# Substitutions in a minibinder against the protease Prp

This site on the ribosomal processing cysteine protease Prp from Clostridia poses a problem of mixed chemistry. Small and nonpolar side chains on its helices lie beside polar and charged groups, so a binder must cover a hydrophobic surface without stranding those groups away from water.

Target sequence: MIKVEFFVDAGDNIRGFSIKGHAEYAEYGRDIVCAAVSAVSQTAVIGLQKLLGKKPEVFQEKGKLVCMLPKDLDGEERKIGEVVFKTMYYGLEAIKNEYEGYLSLIWRRCES

Starting binder, 63 residues: SNNPLYSKEEAKEILENLKELAKEDGIDIEELVKIAEEYEEDDDKFILLVGFIAFYVIMARRQ

Modelled complex:
Amino acid sequence: MIKVEFFVDAGDNIRGFSIKGHAEYAEYGRDIVCAAVSAVSQTAVIGLQKLLGKKPEVFQEKGKLVCMLPKDLDGEERKIGEVVFKTMYYGLEAIKNEYEGYLSLIWRRCES
Amino acid sequence: SNNPLYSKEEAKEILENLKELAKEDGIDIEELVKIAEEYEEDDDKFILLVGFIAFYVIMARRQ
Repeated sequence: MIKVEFFVDAGDNIRGFSIKGHAEYAEYGRDIVCAAVSAVSQTAVIGLQKLLGKKPEVFQEKGKLVCMLPKDLDGEERKIGEVVFKTMYYGLEAIKNEYEGYLSLIWRRCES
Repeated sequence: SNNPLYSKEEAKEILENLKELAKEDGIDIEELVKIAEEYEEDDDKFILLVGFIAFYVIMARRQ
């Protein structure tokens, strides 16, 4: 199962996302859900990197991708981030609707 | 660099799985596969294209 978490702070600002998990259900590279999730998430990261003056913080290790917005974005840049993350969420939701047991998609409250 | 959840070698296996799934469902991805294979020596582009083909197949199966 692939687990996607979107992080929201106390002010209801979308801070970023994390994606964890390998294709535990699909044998060796047959996980089309993982491929689709990767394409949607990579597109979102590309959008943030191109549209924001300050680049997002991206962390990666085996089977994990984390993307977090810089804390010092202005109001316009925060709106751009919000639109990109919501678009990403809706794309992942469409994947989840076709493969419900393969993708977990949740919103999580965070302090920062 | 764009960082995928899977390796280039896993992407090759995913592409083979996509061919089988698309054939079973009558979804034509032959041209998309040829485009992706054209970039097989460019890891980032190949992986991204395989991901978009996967997304296309998933969405086409909804119908």

The binder initially meets the target through its N-terminal loop, helix 1 and helix 3. Each trial alters the working design, meaning the best binder so far. Every structure and effect on binding described here is computed, not measured.

## Trial 1: Asp44Glu and Arg62Lys

The Asp44Glu/Arg62Lys variant's predicted affinity is about the same as the starting design's. In binder helix 3, neither acid at position 44 holds a lasting target contact. Lys62 still lies against target Glu98 but lacks the arginine's salt bridge, which suggests that the bridge contributes little. Neither substitution is kept.

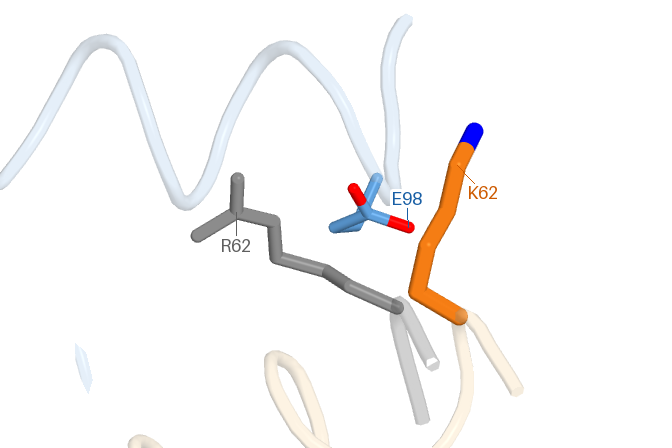
Arg62Lys beside target Glu98, with the old side chain gray, the new one orange and target residues blue. Dashes in these pictures mark polar contacts in a single prediction; a bond that most other predictions lack is treated as absent in the text.

## Trial 2: Ile58Tyr and Met59Asn

Predicted affinity for the Ile58Tyr/Met59Asn variant goes down, and the pair is discarded. In helix 3, Ile58 contacts target Ile32, Glu98 and Tyr99, while Met59 covers target Ala94 and Ile95. Neither replacement can be placed reliably. A bulky ring and a polar amide may each fit this largely nonpolar patch poorly.

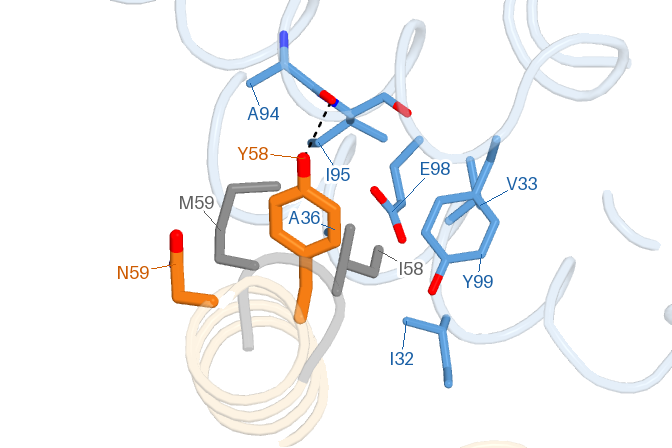
Ile58Tyr and Met59Asn with target Ile32, Ala94, Ile95, Glu98 and Tyr99.

## Trial 3: Asn17Asp and Phe52Tyr

Asn17Asp with Phe52Tyr leaves predicted affinity roughly as is. In helix 1, Asn17 grazes target Asp31, whereas Asp17 rests on target Tyr28. In helix 3, Tyr52 retains the phenylalanine's contact with target Ala39 and adds a hydrogen bond to target Thr43. That bond may only repay the cost of shedding water. The working design is unchanged.

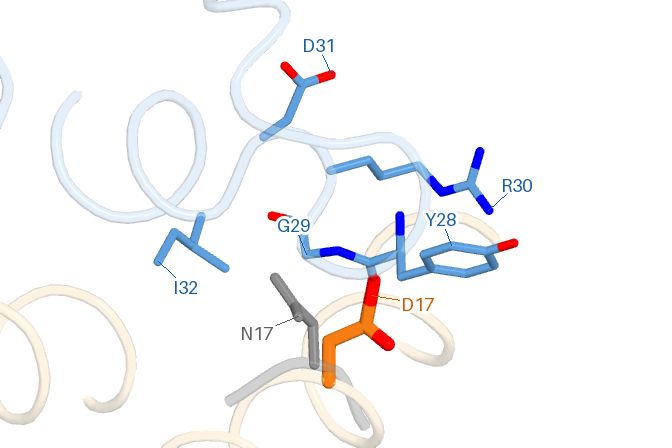
Asn17Asp beside the target stretch from Tyr28 to Ile32.

## Trial 4: Glu10Gln and Glu20Trp

For Glu10Gln with Glu20Trp, computed affinity appears similar to the working design's. Neither helix 1 glutamate engages the target consistently. The variant's pose is uncertain, so it offers little evidence about either position and is set aside.

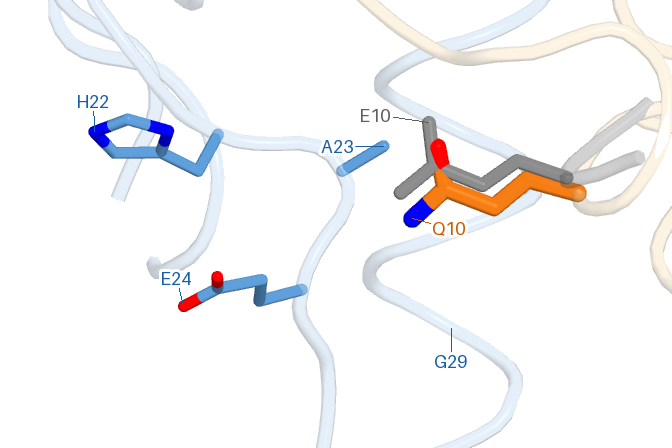
Glu10Gln with target His22, Ala23, Glu24 and Gly29.

## Trial 5: Glu13Met

Predicted affinity for the Glu13Met variant stays about the same. Neither side chain makes a persistent target contact from helix 1, so the added hydrophobic surface presumably has nothing to cover. Glu13 is retained.

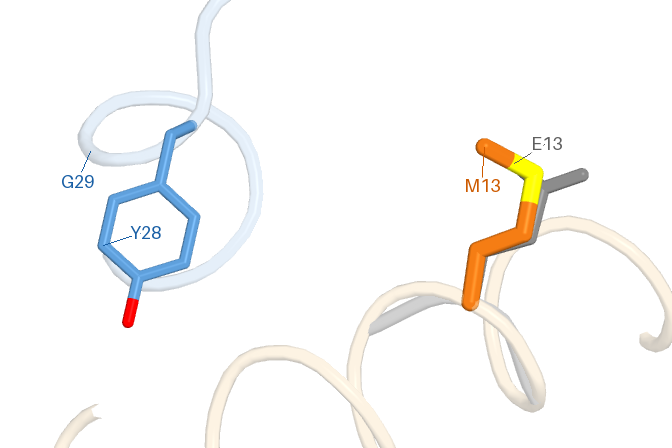
Glu13Met near target Tyr28 and Gly29.

## Trial 6: Leu5Phe and Arg62Ala

Leu5Phe with Arg62Ala improves predicted affinity, and both enter the working design. In the N-terminal loop, Phe5 keeps the leucine's contacts with target Ile19, Cys34 and Lys64 and also reaches target Ser38, Gly63 and Leu65. Binder Asn3 gains a hydrogen bond to target Ser38. Binder Pro4 meets target Gln60 and forms a backbone hydrogen bond with target Gly63.

Ala62 touches target Glu98 without a salt bridge. A ring that fills its pocket and steadies the loop is a plausible explanation, although neither substitution is tested alone.

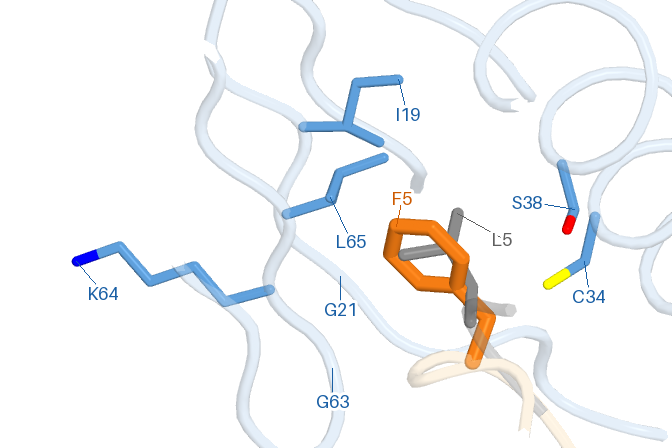
Leu5Phe among target Ile19, Cys34, Ser38, Gly63, Lys64 and Leu65.

## Trial 7: Pro4Lys and Ile58Asn

The Pro4Lys/Ile58Asn variant's modelled affinity is lower than the working design's. Lys4 loses the proline's contact with target Gln60, and its backbone bonds to target Lys62 in place of Gly63. Binder Phe5 takes over the Gly63 bond but leaves target Leu65, and binder Asn3 releases target Ser38.

Asn58 forms a hydrogen bond to target Tyr99 but gives up the isoleucine's contacts with target Ile95 and Glu98. New polar contacts, including a salt bridge from binder Glu10 to target Lys62, apparently fail to offset the shifted loop and lost packing. Both substitutions are dropped.

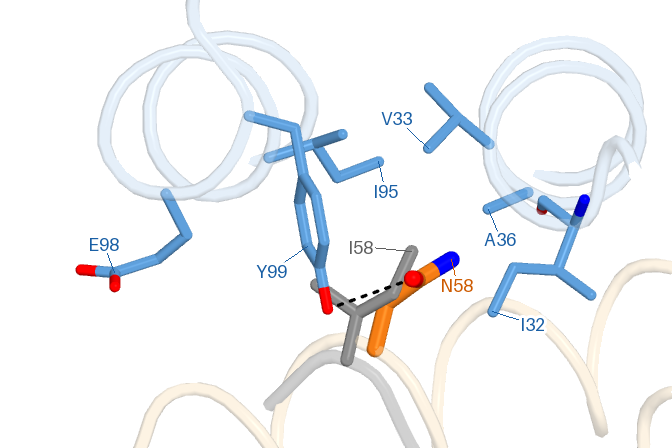
Ile58Asn with target Ile32, Ile95, Glu98 and Tyr99.

## Trial 8: Leu21Tyr and Gly51Asn

Predicted affinity for the Leu21Tyr/Gly51Asn variant falls, so neither is kept. Leu21 in helix 1 only brushes target Ile32 and Tyr99, and Gly51 in helix 3 lightly touches target Ala35, Ala36 and Ala39. The variant has no dependable pose. Light contact need not mean spare room, and a side chain at position 51 may push the helices apart.

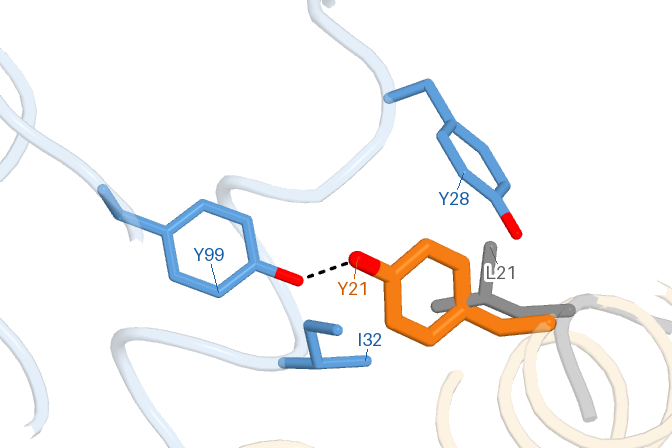
Leu21Tyr near target Tyr28, Ile32 and Tyr99.

## Trial 9: Asp25Ser and Phe52Leu

Asp25Ser with Phe52Leu raises predicted affinity, and both are carried forward. Position 25 in helix 1 has no regular target partner before or after. Leu52 contacts target Ala39 just as the phenylalanine does, while binder Asn17 loses a contact with target Tyr28. These contacts do not explain the gain.

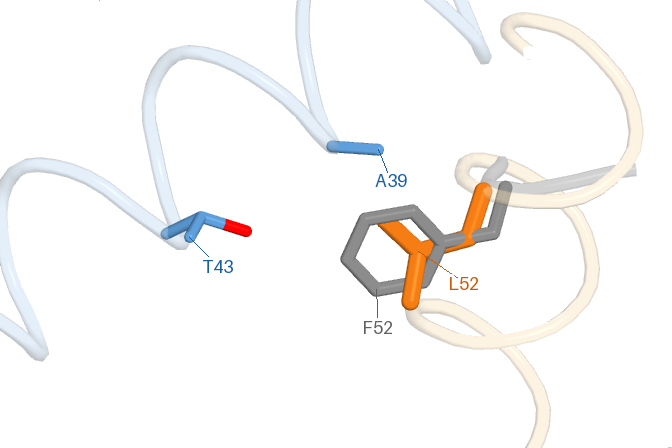
Phe52Leu beside target Ala39 and Thr43.

## Trial 10: Asn17His and Gly51Pro

For Asn17His with Gly51Pro, computed affinity is far lower than the working design's, and the pair is discarded. Asn17 at this stage forms a hydrogen bond to target Asp31, and Gly51 faces the target's alanine patch. Neither new residue can be located with confidence. Proline is the likelier cause, since it disrupts helical hydrogen bonding and adds bulk, but its effect is not isolated.

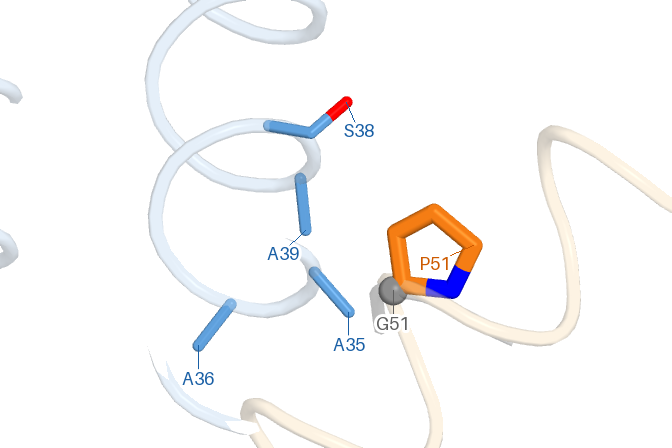
Gly51Pro opposite target Ala35, Ala36, Ser38 and Ala39.

## Trial 11: Tyr6Val

Predicted affinity for the Tyr6Val variant goes up, and it becomes the working design. Tyr6 lies against target Cys34 and Ala35, whereas Val6 touches only Ala35. Binder Asn2 gains a backbone hydrogen bond to target Gln60, and binder Phe5 picks up target Ser38 again. Binder Pro4, Ala54 and Phe55 lose contact with target Lys64, Ala35 and Ala36, respectively. The smaller side chain may let the loop settle more favorably, despite these losses.

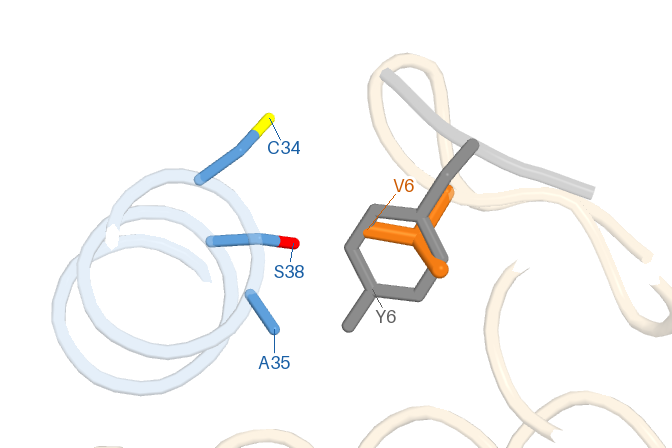
Tyr6Val with target Cys34, Ala35 and Ser38.

## Trial 12: Pro4Phe and Phe5Leu

Pro4Phe with Phe5Leu weakens predicted affinity. Phe4 keeps the proline's contacts and takes over target Ile19, Ser38, Lys64 and Leu65 from position 5, while Leu5 moves to target Cys34 and Val37. Binder Asn2 loses its bond to target Gln60. The pocket still holds a ring, so the cost may lie in rearranging the loop or removing the rigid proline. Pro4 and Phe5 stay.

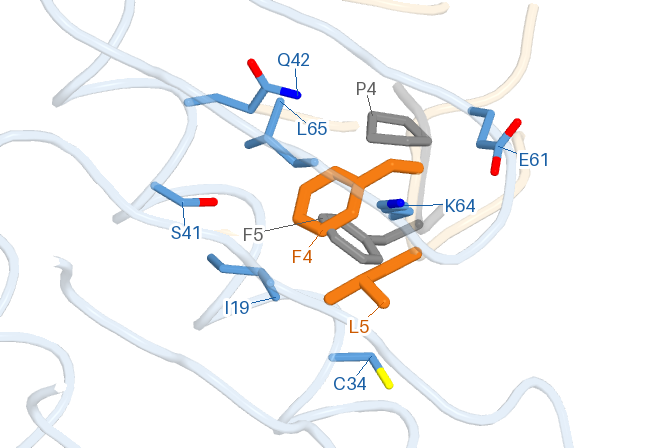
Pro4Phe and Phe5Leu with target Ile19, Cys34, Lys64 and Leu65.

## Trial 13: Ile14Asn, Asn17Tyr and Leu52His

The Ile14Asn/Asn17Tyr/Leu52His variant's modelled affinity is higher than the working design's, and all three are adopted. In helix 1, Ile14 contacts target Asp31, Ile32 and Ala35, whereas Asn14 meets target Gly29. Tyr17 trades a hydrogen bond to target Asp31 for contact with target Arg30 and Ile32, perhaps replacing cover that Ile14 supplied. Binder Val6 leaves target Ala35.

His52 stays on target Ala39 and adds a hydrogen bond to target Thr43. A similar bond from Tyr52 accompanies no gain in trial 3, so the bond alone is an unconvincing explanation.

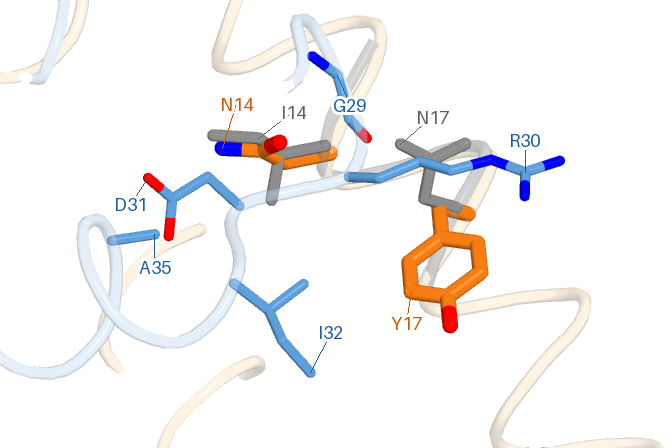
Ile14Asn and Asn17Tyr with target Gly29, Arg30, Asp31, Ile32 and Ala35.

## Trial 14: Asn14Arg, Leu48Ala and Ala62Leu

Predicted affinity for the Asn14Arg/Leu48Ala/Ala62Leu variant drops sharply, and none is kept. Asn14, Leu48 and Ala62 touch target Gly29, Ala39 and Glu98, respectively, but the positions of their replacements are unresolved. Arginine may crowd the target loop, and alanine removes nonpolar cover from helix 3. The loss cannot be assigned to one substitution.

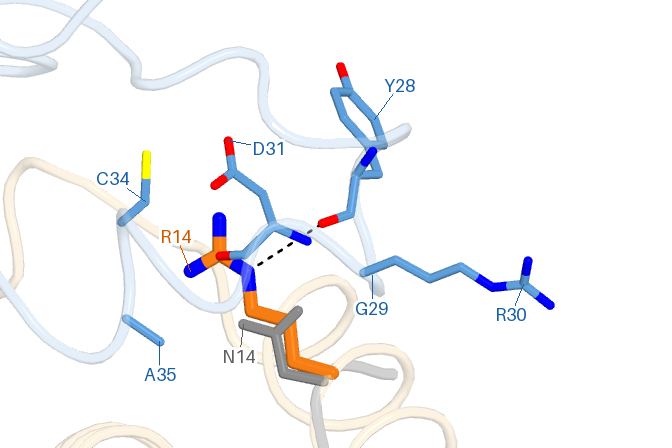
Asn14Arg near target Tyr28, Gly29, Arg30 and Asp31.

## Trial 15: Glu10Asp and Gly51Asp

Glu10Asp with Gly51Asp lowers predicted affinity and is not adopted. The shorter Asp10 loses the contact that Glu10 now makes with target Tyr28. Where glycine only skims the surface, Asp51 presses against target Ala35, Ser38 and Ala39, with a hydrogen bond to Ser38. Binder Phe55 regains target Ala36, but binder Leu48 and Ala54 lose target Ala39 and Ala36, respectively. A carboxylate among alanines is probably costly to bury and may displace its neighbors.

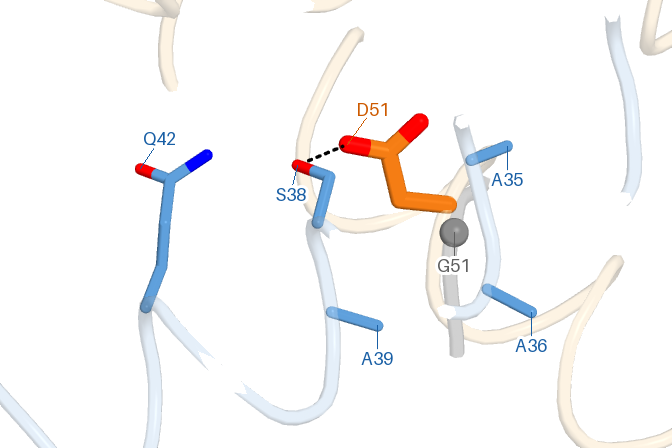
Gly51Asp against target Ala35, Ala36, Ser38, Ala39 and Gln42.

## Trial 16: Glu13Tyr and Leu18Ile

For Glu13Tyr with Leu18Ile, computed affinity is below the working design's, so both are dropped. Glu13 now touches target Gly29, whereas Tyr13 meets target Tyr28. Ile18 preserves the leucine's contact with target Ile32, but binder Ala54 loses target Ala36. Isoleucine's branching near the backbone may disturb helix packing, though the contacts give no clear cause.

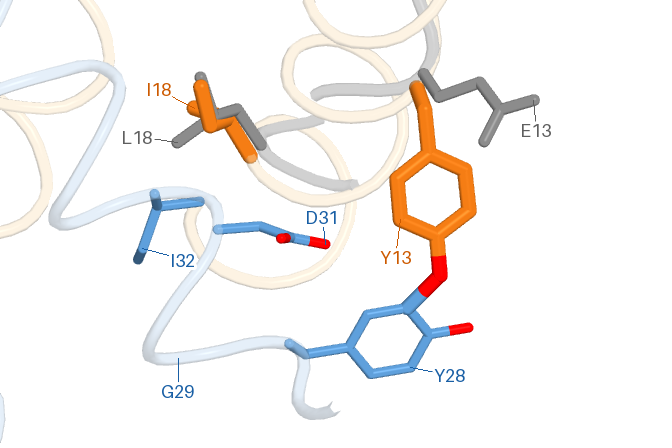
Glu13Tyr and Leu18Ile with target Tyr28, Gly29, Asp31 and Ile32.

## Trial 17: Arg61Gln and Ala62Ser

Predicted affinity for the Arg61Gln/Ala62Ser variant goes down, and the working design stands. At the end of helix 3, Gln61 forms a hydrogen bond to target Tyr99, which Arg61 by now scarcely reaches. Ser62 contacts target Glu98 as alanine does. The contacts do not account for the loss, although serine's weaker helix preference could contribute.

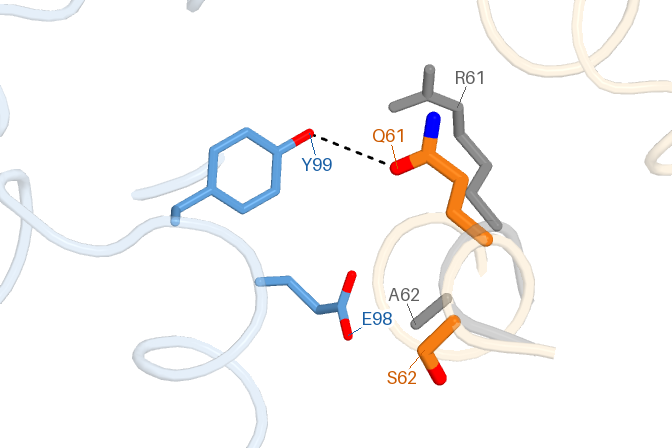
Arg61Gln and Ala62Ser beside target Glu98 and Tyr99.

## The resulting design

The best design comes from trial 13 and carries Leu5Phe, Tyr6Val, Ile14Asn, Asn17Tyr, Asp25Ser, Phe52His and Arg62Ala. Its predicted affinity is far above the starting design's, and its interface is modelled with confidence.

Final sequence: SNNPFVSKEEAKENLEYLKELAKESGIDIEELVKIAEEYEEDDDKFILLVGHIAFYVIMARAQ

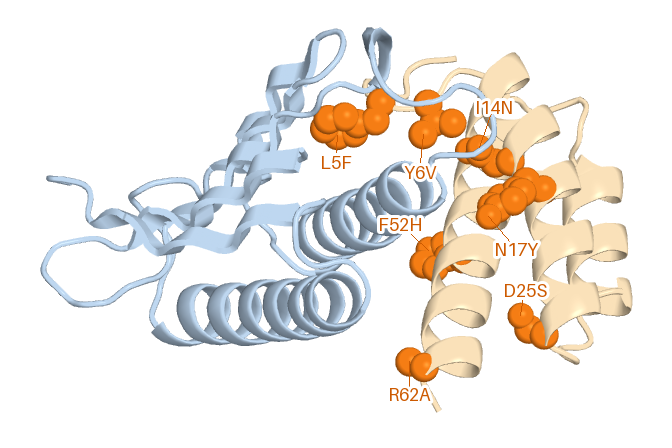
The final complex, with the target pale blue, the binder pale orange and side chains that differ from the start as orange spheres.

## What this target wants from a binder

In the binder's N-terminal loop, the predictions favor an aromatic ring at position 5, set among target Ile19, Ser38, Gly63, Lys64 and Leu65. Hydrogen bonds from binder Asn2, Asn3 and Pro4 hold this loop to the target. At position 6, valine is preferred to tyrosine, the only gain traced to a single substitution.

In helix 1, they favor Tyr17 and Leu18 over target Ile32, with polar Glu10, Glu13 and Asn14 alongside target Tyr28 and Gly29.

In helix 3, they favor nonpolar side chains at positions 48, 54, 55, 58 and 59, covering target Ile32, Ala36, Ala39, Val40, Ala94 and Ile95. Glycine at position 51 leaves room for a close approach. Position 52 accepts either leucine or histidine, and position 62 needs no salt bridge to target Glu98.

The predictions disfavor adding a side chain at position 51, replacing Pro4, and putting polar or aromatic groups at position 58, although each was tried only alongside another substitution. They also give little reason to trade nonpolar packing for an extra hydrogen bond.